The target is an Immunity protein 63 domain-containing protein from Streptomyces, possibly just one domain of it.

Target sequence: MTITLEGVYAAVRSMLSGVEGLDGADVVGDGPPDAGYPHAEVHDGAVHWVVLERNKEVERRTTGDLDEFLYWAALHTTRDAASRWELDHRGLLPGCSDTRVGWLARQVQLLGLVRPEWADRFRAQIPQQCPGVHLQDVDAYPVGGRS

Starting minibinder sequence: MEENYSDEELDEIEKEQMEEVKKMKEEAKKSEKGSERLRQLLKEHRPFNEKHGMNYFIQKIIDFVLQ

The predicted pose of the binder on its target:
């Protein structure tokens, strides 16, 4: 099976299609060029996550595993959606003043709608990536109905 | 009034924005009021950064704030 750029973008769109809460969020390949939005490149049997900003390549991540690239794409889109959602859903957990918790809780929820194991993977990294965040607060933050 | 900035000027603006965010993040650790001020600072910078095609820098700020 040969990885193609067209196939990568089709897989991204397929996995994100119909997920409530992602309308209007950025998807890899959709953003303006050279403005810091990610796009894919395919060569040598690998998929590259590439970001260009102001005539500079500022990020490149490479994988031979399409599923890993799709995880990066899901993280990007759910992050964008969660950050926008949090602006209108602040302070919903009594006793929690950490504004990071709402962003993280929503992102966990949205990832779970895409693939439950990706939500588990993301959640498991929160203590290390976001020092001081309590997972019990992330789990308790009101993000709406079960999906 | 539209403004055009050179790459060097935008690099300096990014440095100034990040220093501001770093200072405000320390204040955010101390109080809920500091946390709200940090969020307002991020909202204030976002339109300028989007206008000048600096979405990667926006994401760097967000990544730093979440740490």
């Amino acid at each position: 099976m040969t990885i193609t750029l067209e196939g990568v973008y089709a897989a991204v769109r397929s996995m994100l299609s119909g997920v409530e809460g992602l309308d209007g969020a950025d998807v890899v390949g959709d953003g303006p060029p050279d403005a810091g939005y990610p796009h894919a490149e395919v060569h040598d049997g690998a998929v590259h996550w590439v970001v260009l900003e102001r005539n500079k390549e500022v990020e490149r991540r490479t994988t031979g595993d399409l599923d890993e690239f799709l995880y990066w794409a899901a993280l990007h889109t759910t992050r964008d959606a969660a950050s926008r959602w949090e602006l209108d859903h602040r302070g919903l957990l009594p006793g929690c003043s950490d504004t990071r918790v709402g962003w993280l809780a929503r992102q966990v929820q949205l990832l779970g709608l895409v693939r439950p194991e990706w939500a588990d993977r993301f959640r498991a990294q929160i203590p290390q990536q976001c020092p001081g965040v309590h997972l019990q607060d992330v789990d308790a933050y009101p993000v709406g109905g079960r999906s | 009034m539209e403004e055009n900035y050179s790459d060097e000027e935008l690099d300096e603006i990014e440095k100034e924005q990040m220093e501001e965010v770093k200072k405000m993040k320390e204040e955010a650790k101390k109080s809920e009021k500091g946390s709200e001020r940090l969020r307002q600072l991020l909202k204030e910078h976002r339109p300028f950064n989007e206008k000048h095609g600096m979405n990667y820098f926006i994401q760097k700020i967000i990544d730093f704030v979440l740490q």

All structures and binding effects here are computed rather than measured, so they may be mistaken.

The first variant, Q67L, is predicted to weaken binding relative to the starting design. Q67, the binder's C-terminal residue, makes a backbone hydrogen bond to target R100, whereas leucine only grazes target R100, Q129 and P131. In the binder's second helix, E32 also loses its packing on target S97, and E36 its salt bridge to target R90. Leucine has the same backbone groups as glutamine, so the lost hydrogen bond probably reflects a shift in how the chain end sits.

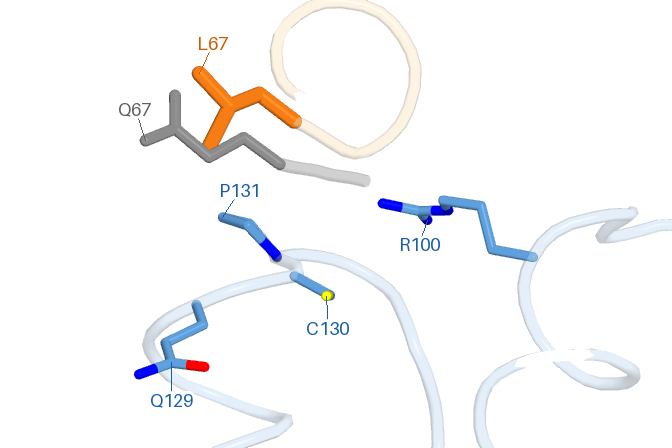
Q67L near target R100, Q129 and P131, with the old side chain in gray, the new one in orange and target residues in blue. The close-ups each come from a single predicted structure, whose polar contacts are dashed; only those that persist from model to model count as bonds in the text.

L10F/Q67L is predicted to diminish binding sharply. In the binder's first helix, F10 packs on target R54 just as leucine does, but nearby D7 loses its backbone hydrogen bond to that arginine. L67 only brushes target Q129 and C130, and the binder's E32 and E36 contacts drop out again. Since this fares worse than Q67L alone, the bulkier ring may add a cost of its own. The starting design remains the current lead.

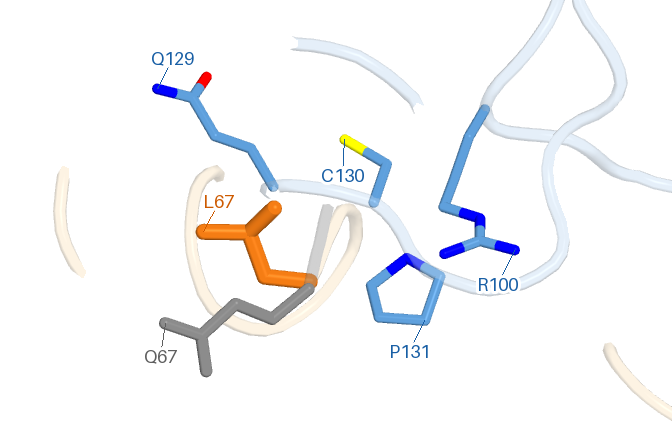
The Q67L change of L10F/Q67L, beside target R100, Q129, C130 and P131.

R39E/Y56M is predicted to weaken binding greatly. In the current lead, R39 on the second helix forms a salt bridge with target E86 and packs on target R90, despite their shared charge. Y56, on the third helix, rests on target V51, E53 and V58. The variant cannot be placed reliably, so its contacts are unknown. An acid facing target E86 and the loss of a broad ring are both plausible problems, but the pair cannot separate them.

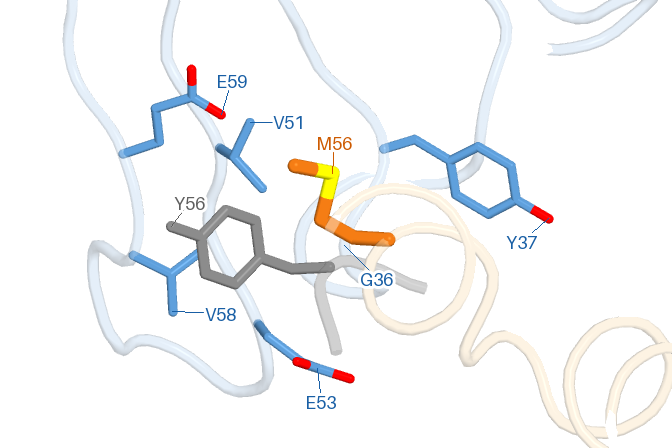
The Y56M change of R39E/Y56M, beside target V51, E53, V58 and E59.

With V65W, binding is predicted to diminish. V65, near the end of the binder's third helix, makes only glancing contact with target R100, while tryptophan packs against target T99, R100 and W103. The added contacts don't explain the result, though they do show that covering more of the target need not improve a design.

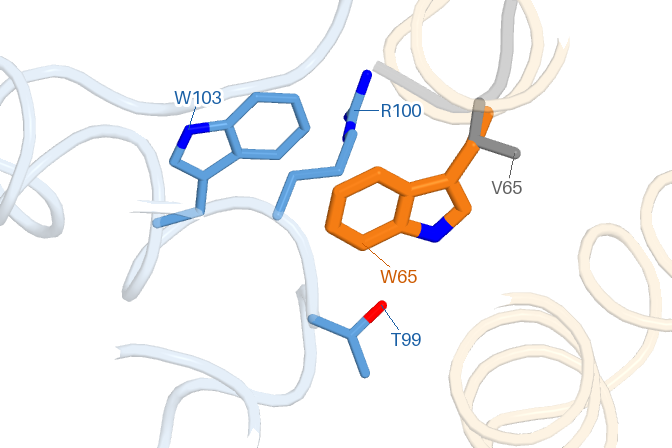
V65W beside target T99, R100 and W103.

Next door, L66Q is predicted to weaken binding. The binder's leucine packs on target R100 and W103 and makes a backbone hydrogen bond to R100. Glutamine keeps only a faint contact with that arginine, and the salt bridge from binder E36 to target R90 disappears. A tryptophan ring and the carbon stem of an arginine offer a greasy surface, which likely suits leucine better than a polar amide.

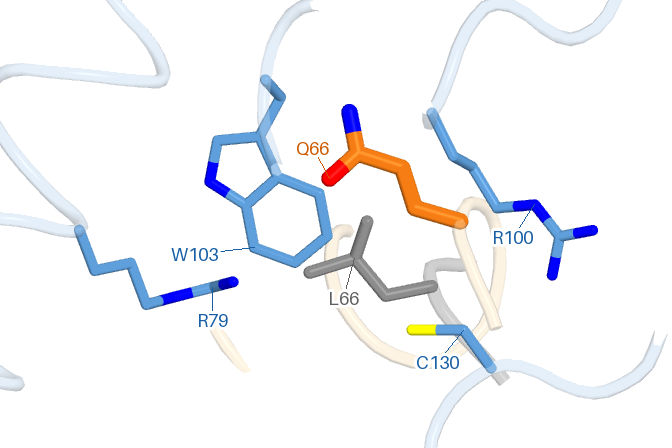
L66Q beside target R79, R100 and W103.

N55G is predicted to diminish binding substantially. N55, at the start of the binder's third helix, packs on G36 and Y37 in a target loop and hydrogen-bonds to the backbone of G36. Glycine keeps the main-chain bonds to target A35 and E53 but loses those side-chain contacts.

The rest of the binder adjusts: R39 gains packing on target E86 and W103, and Y56 gains a backbone bond to target G36, while packing is lost between Y56 and target E53 and between E32 and target S97. The likely lesson is that this loop needs a side chain lying against it, and glycine's flexibility may also loosen the helix.

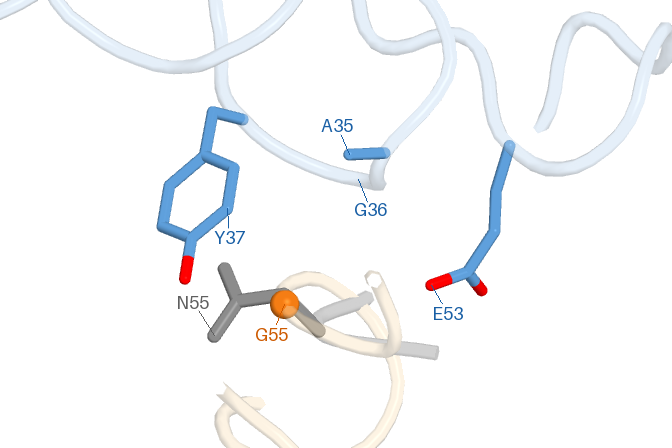
N55G beside target A35, G36, Y37 and E53.

For Y56D, binding is predicted to weaken severely. The binder's tyrosine covers V51, E53 and V58 on the target's strands, and its backbone hydrogen-bonds to E53. The variant has no trustworthy placement, but aspartate looks like a poor match, being too short to cover the valines and carrying a negative charge toward target E53 and E59.

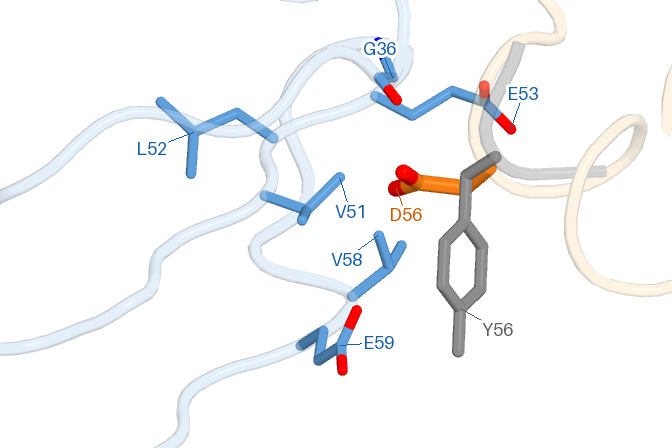
Y56D laid onto the earlier design's pose, beside target V51, E53, V58 and E59.

Q59R is predicted to strengthen binding. Q59, on the binder's third helix, hardly reaches target R79, whereas arginine hydrogen-bonds to the backbone of target G36 and packs on target H76. Binder N55 meanwhile trades its bond to G36 for bonds to target Y37 and the backbone of target A35.

Arginine is long and ends in a good hydrogen-bond donor, which probably lets it span the target's loop and neighboring helix. That seems to outweigh the lost packing of binder E32 on target S97. This variant becomes the current lead.

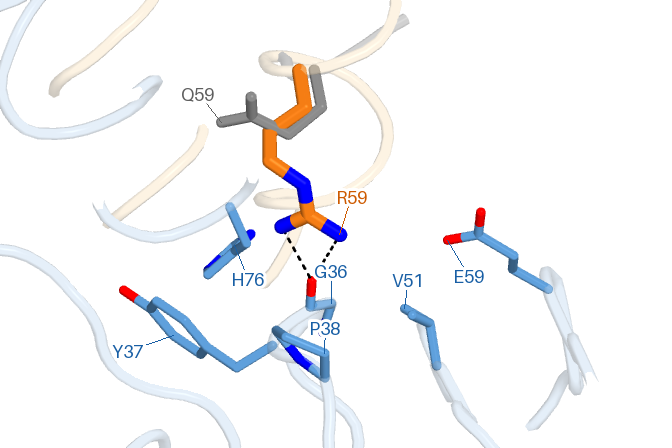
Q59R beside target G36, Y37 and H76.

Added on top of Q59R, S35R/I58Y is predicted to boost binding. On the binder's second helix, S35 only skims target T99, while the longer arginine packs on target S97 and T99. Position 58, on the third helix, has no consistent contact with the target as either isoleucine or tyrosine. Binder R46 also gains a salt bridge to target D80.

It is tempting to credit the visible new packing, but a residue can also act by changing how the binder's helices sit together, and this variant cannot tell the two apart. Both changes join the current lead.

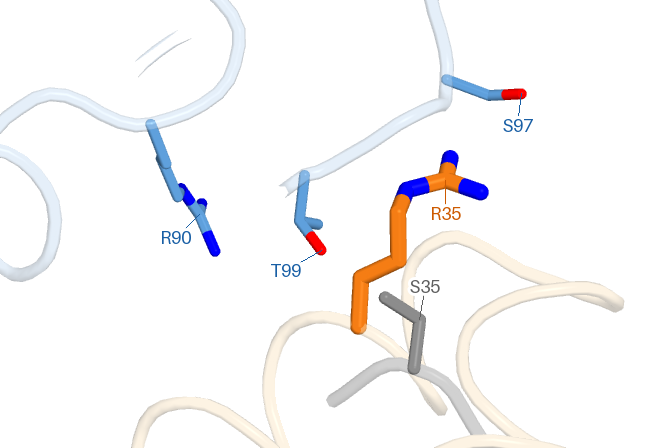
The S35R change of S35R/I58Y, beside target R90, S97 and T99.

E14D/V65A is predicted to diminish binding by a wide margin. E14, on the binder's first helix, forms a salt bridge with target R54 while sitting close to the like-charged target E53. In the current lead, V65 packs on target W103. Both replacements are shorter and might fall short of these partners, but the modelled complex is too uncertain to show that or to divide the blame.

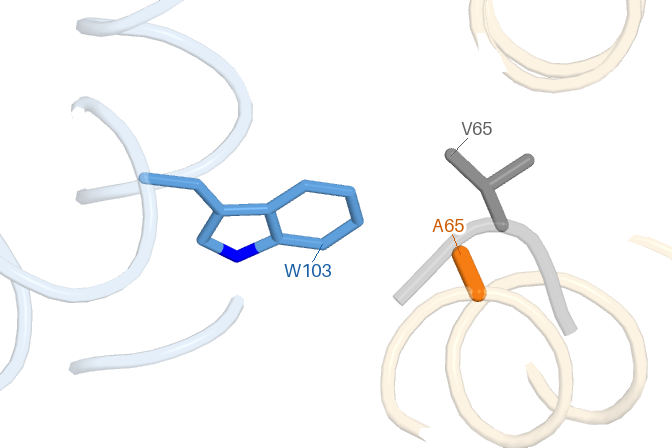
The V65A change of E14D/V65A, beside target W103.

N55M is predicted to strengthen binding. Methionine gives up the side-chain hydrogen bonds that the binder's asparagine makes to target A35 and Y37. It keeps the packing on target G36 and Y37, along with the main-chain bonds to target A35 and E53.

Taken with N55G, this suggests that filling the space against the loop matters more than polar bonding. A flexible, nonpolar side chain can lie against a tyrosine without the cost of stripping water from an amide. M55 is carried into the current lead.

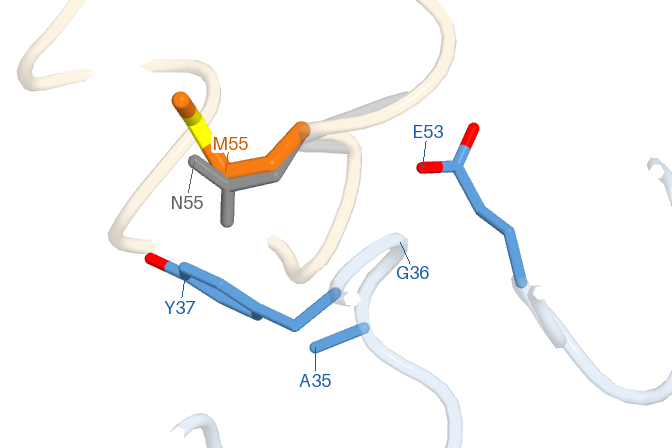
N55M beside target A35, G36, Y37 and E53.

At the same position, M55R is predicted to weaken binding drastically. The binder's methionine lies on target G36 and Y37, while the arginine variant finds no dependable arrangement on the target. Arginine is also long and flexible, so reach alone seems insufficient. Its bulky, charged tip may be hard to accommodate where asparagine and methionine, both neutral, fit.

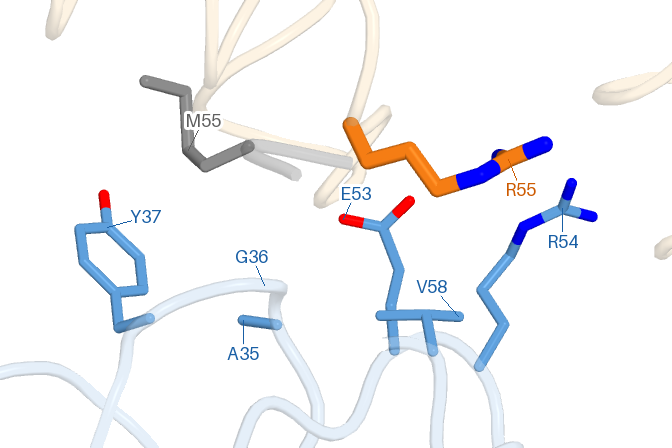
M55R laid onto the earlier design's pose, beside target A35, G36, Y37 and E53.

R46W is predicted to diminish binding heavily. R46, on the binder's second helix, forms a salt bridge with target D80 and packs on target R84 despite their like charges. Where the tryptophan variant would sit is unclear. It cannot form the salt bridge, and its rigid ring may fit poorly on this charged stretch of target helix.

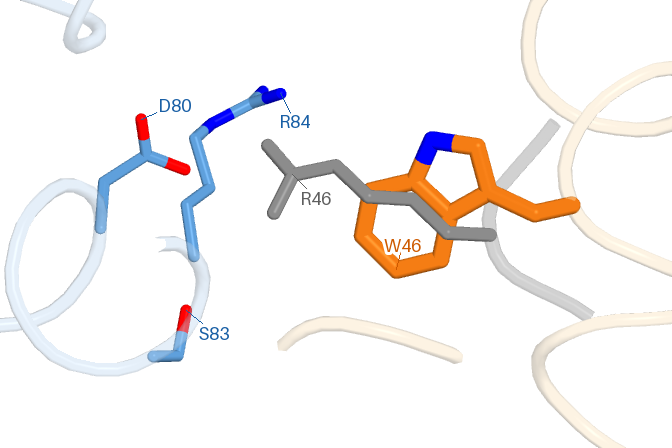
R46W beside target D80, S83 and R84.

With Y56L, binding is predicted to weaken a great deal. In the current lead, the binder's tyrosine spreads across target G36, V51, E53, V58 and E59. Leucine keeps the packing on the valines and the backbone bond to E53, but no longer packs on G36 or the glutamates.

Hydrophobic character alone therefore seems inadequate. A need for tyrosine's broad ring, and perhaps its polar tip, would also fit the results for aspartate and for the pair that included methionine.

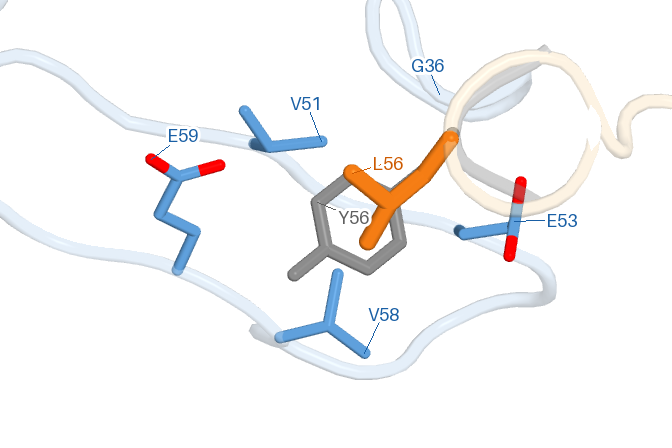
Y56L beside target G36, V51, E53, V58 and E59.

The reversion R35S is predicted to leave binding essentially unchanged. The binder's arginine packs on target S97 and T99, and serine only brushes them, so that packing appears to be worth little. This points to I58Y as the likelier source of the gain from S35R/I58Y, perhaps through the binder's own fold, although I58Y is never tested alone and M55 is now present too. The current lead keeps R35.

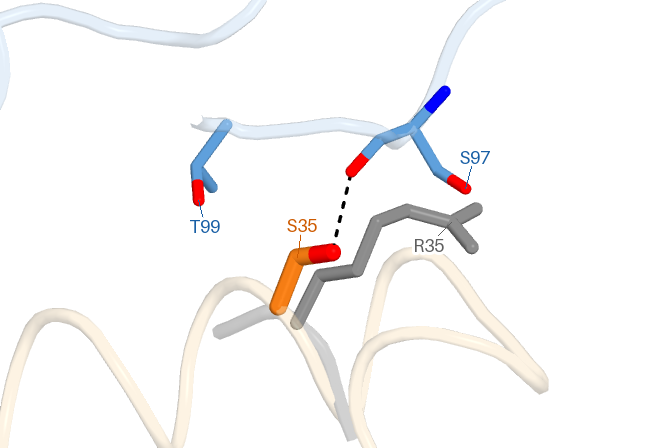
R35S beside target S97 and T99.

G53V is predicted to diminish binding steeply. G53 sits in the loop before the binder's third helix, making light contact with target D34, A35, G36, E53 and R54. The valine variant yields no convincing complex. Glycine can approach a surface closely and adopt backbone angles that branched valine resists, so valine may crowd the target or distort the turn that positions binder M55 and Y56.

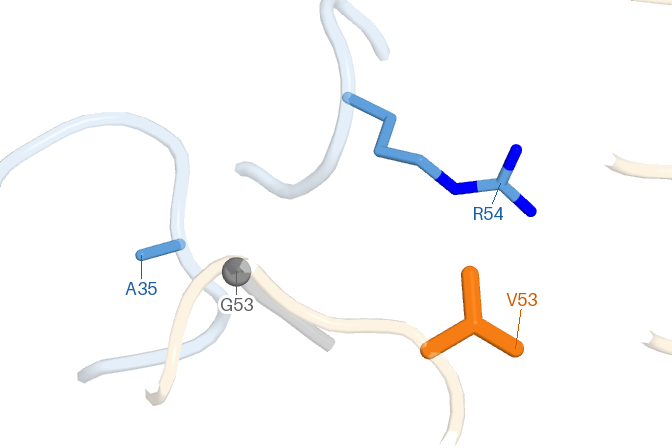
G53V laid onto the earlier design's pose, beside target A35 and R54.

The best design overall carries S35R/N55M/I58Y/Q59R. It is predicted to bind far more strongly than the starting design, and its interface is modelled with confidence.

Final sequence: MEENYSDEELDEIEKEQMEEVKKMKEEAKKSEKGRERLRQLLKEHRPFNEKHGMMYFYRKIIDFVLQ

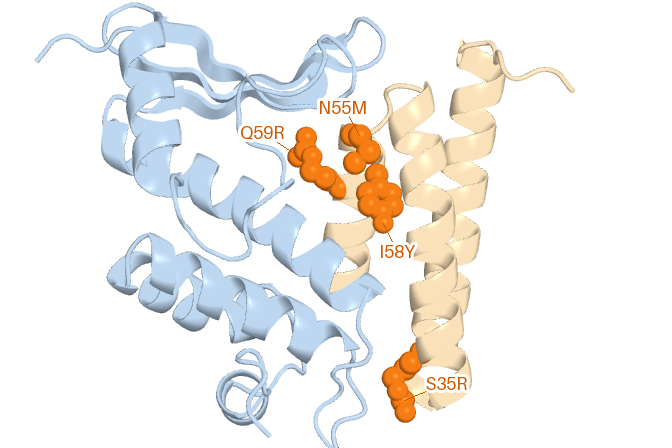
The whole final complex, with the target in pale blue, the binder in pale orange and the side chains that differ from the start as orange spheres.

The predictions favor a binder that fits closely against the target's A35–Y37 loop and V51–E59 strands. That means glycine at binder position 53, a neutral side chain at 55 (methionine is the best of those tried), tyrosine at 56, and arginine at 59 reaching target G36 and H76. Further along the third helix, they favor nonpolar packing on target W103, with leucine at 66 and the modest valine at 65, followed by glutamine at 67. Tyrosine at 58 is worth keeping despite having no steady target contact, while position 35 accepts serine or arginine.

Around this core, the favored design pairs charges: binder D7, D11 and E14 with target R54; E32 and E36 with target R90; R39 with target E86; R46 with target D80; and D63 with target R79. Of these binder positions, only 46 is tested by itself.

The predictions argue against glycine or arginine at binder position 55, smaller side chains at 56, valine at 53, tryptophan at 46 or 65, glutamine at 66 and leucine at 67. They also disfavor L10F, R39E/Y56M and E14D/V65A, though those changes are seen only in combinations.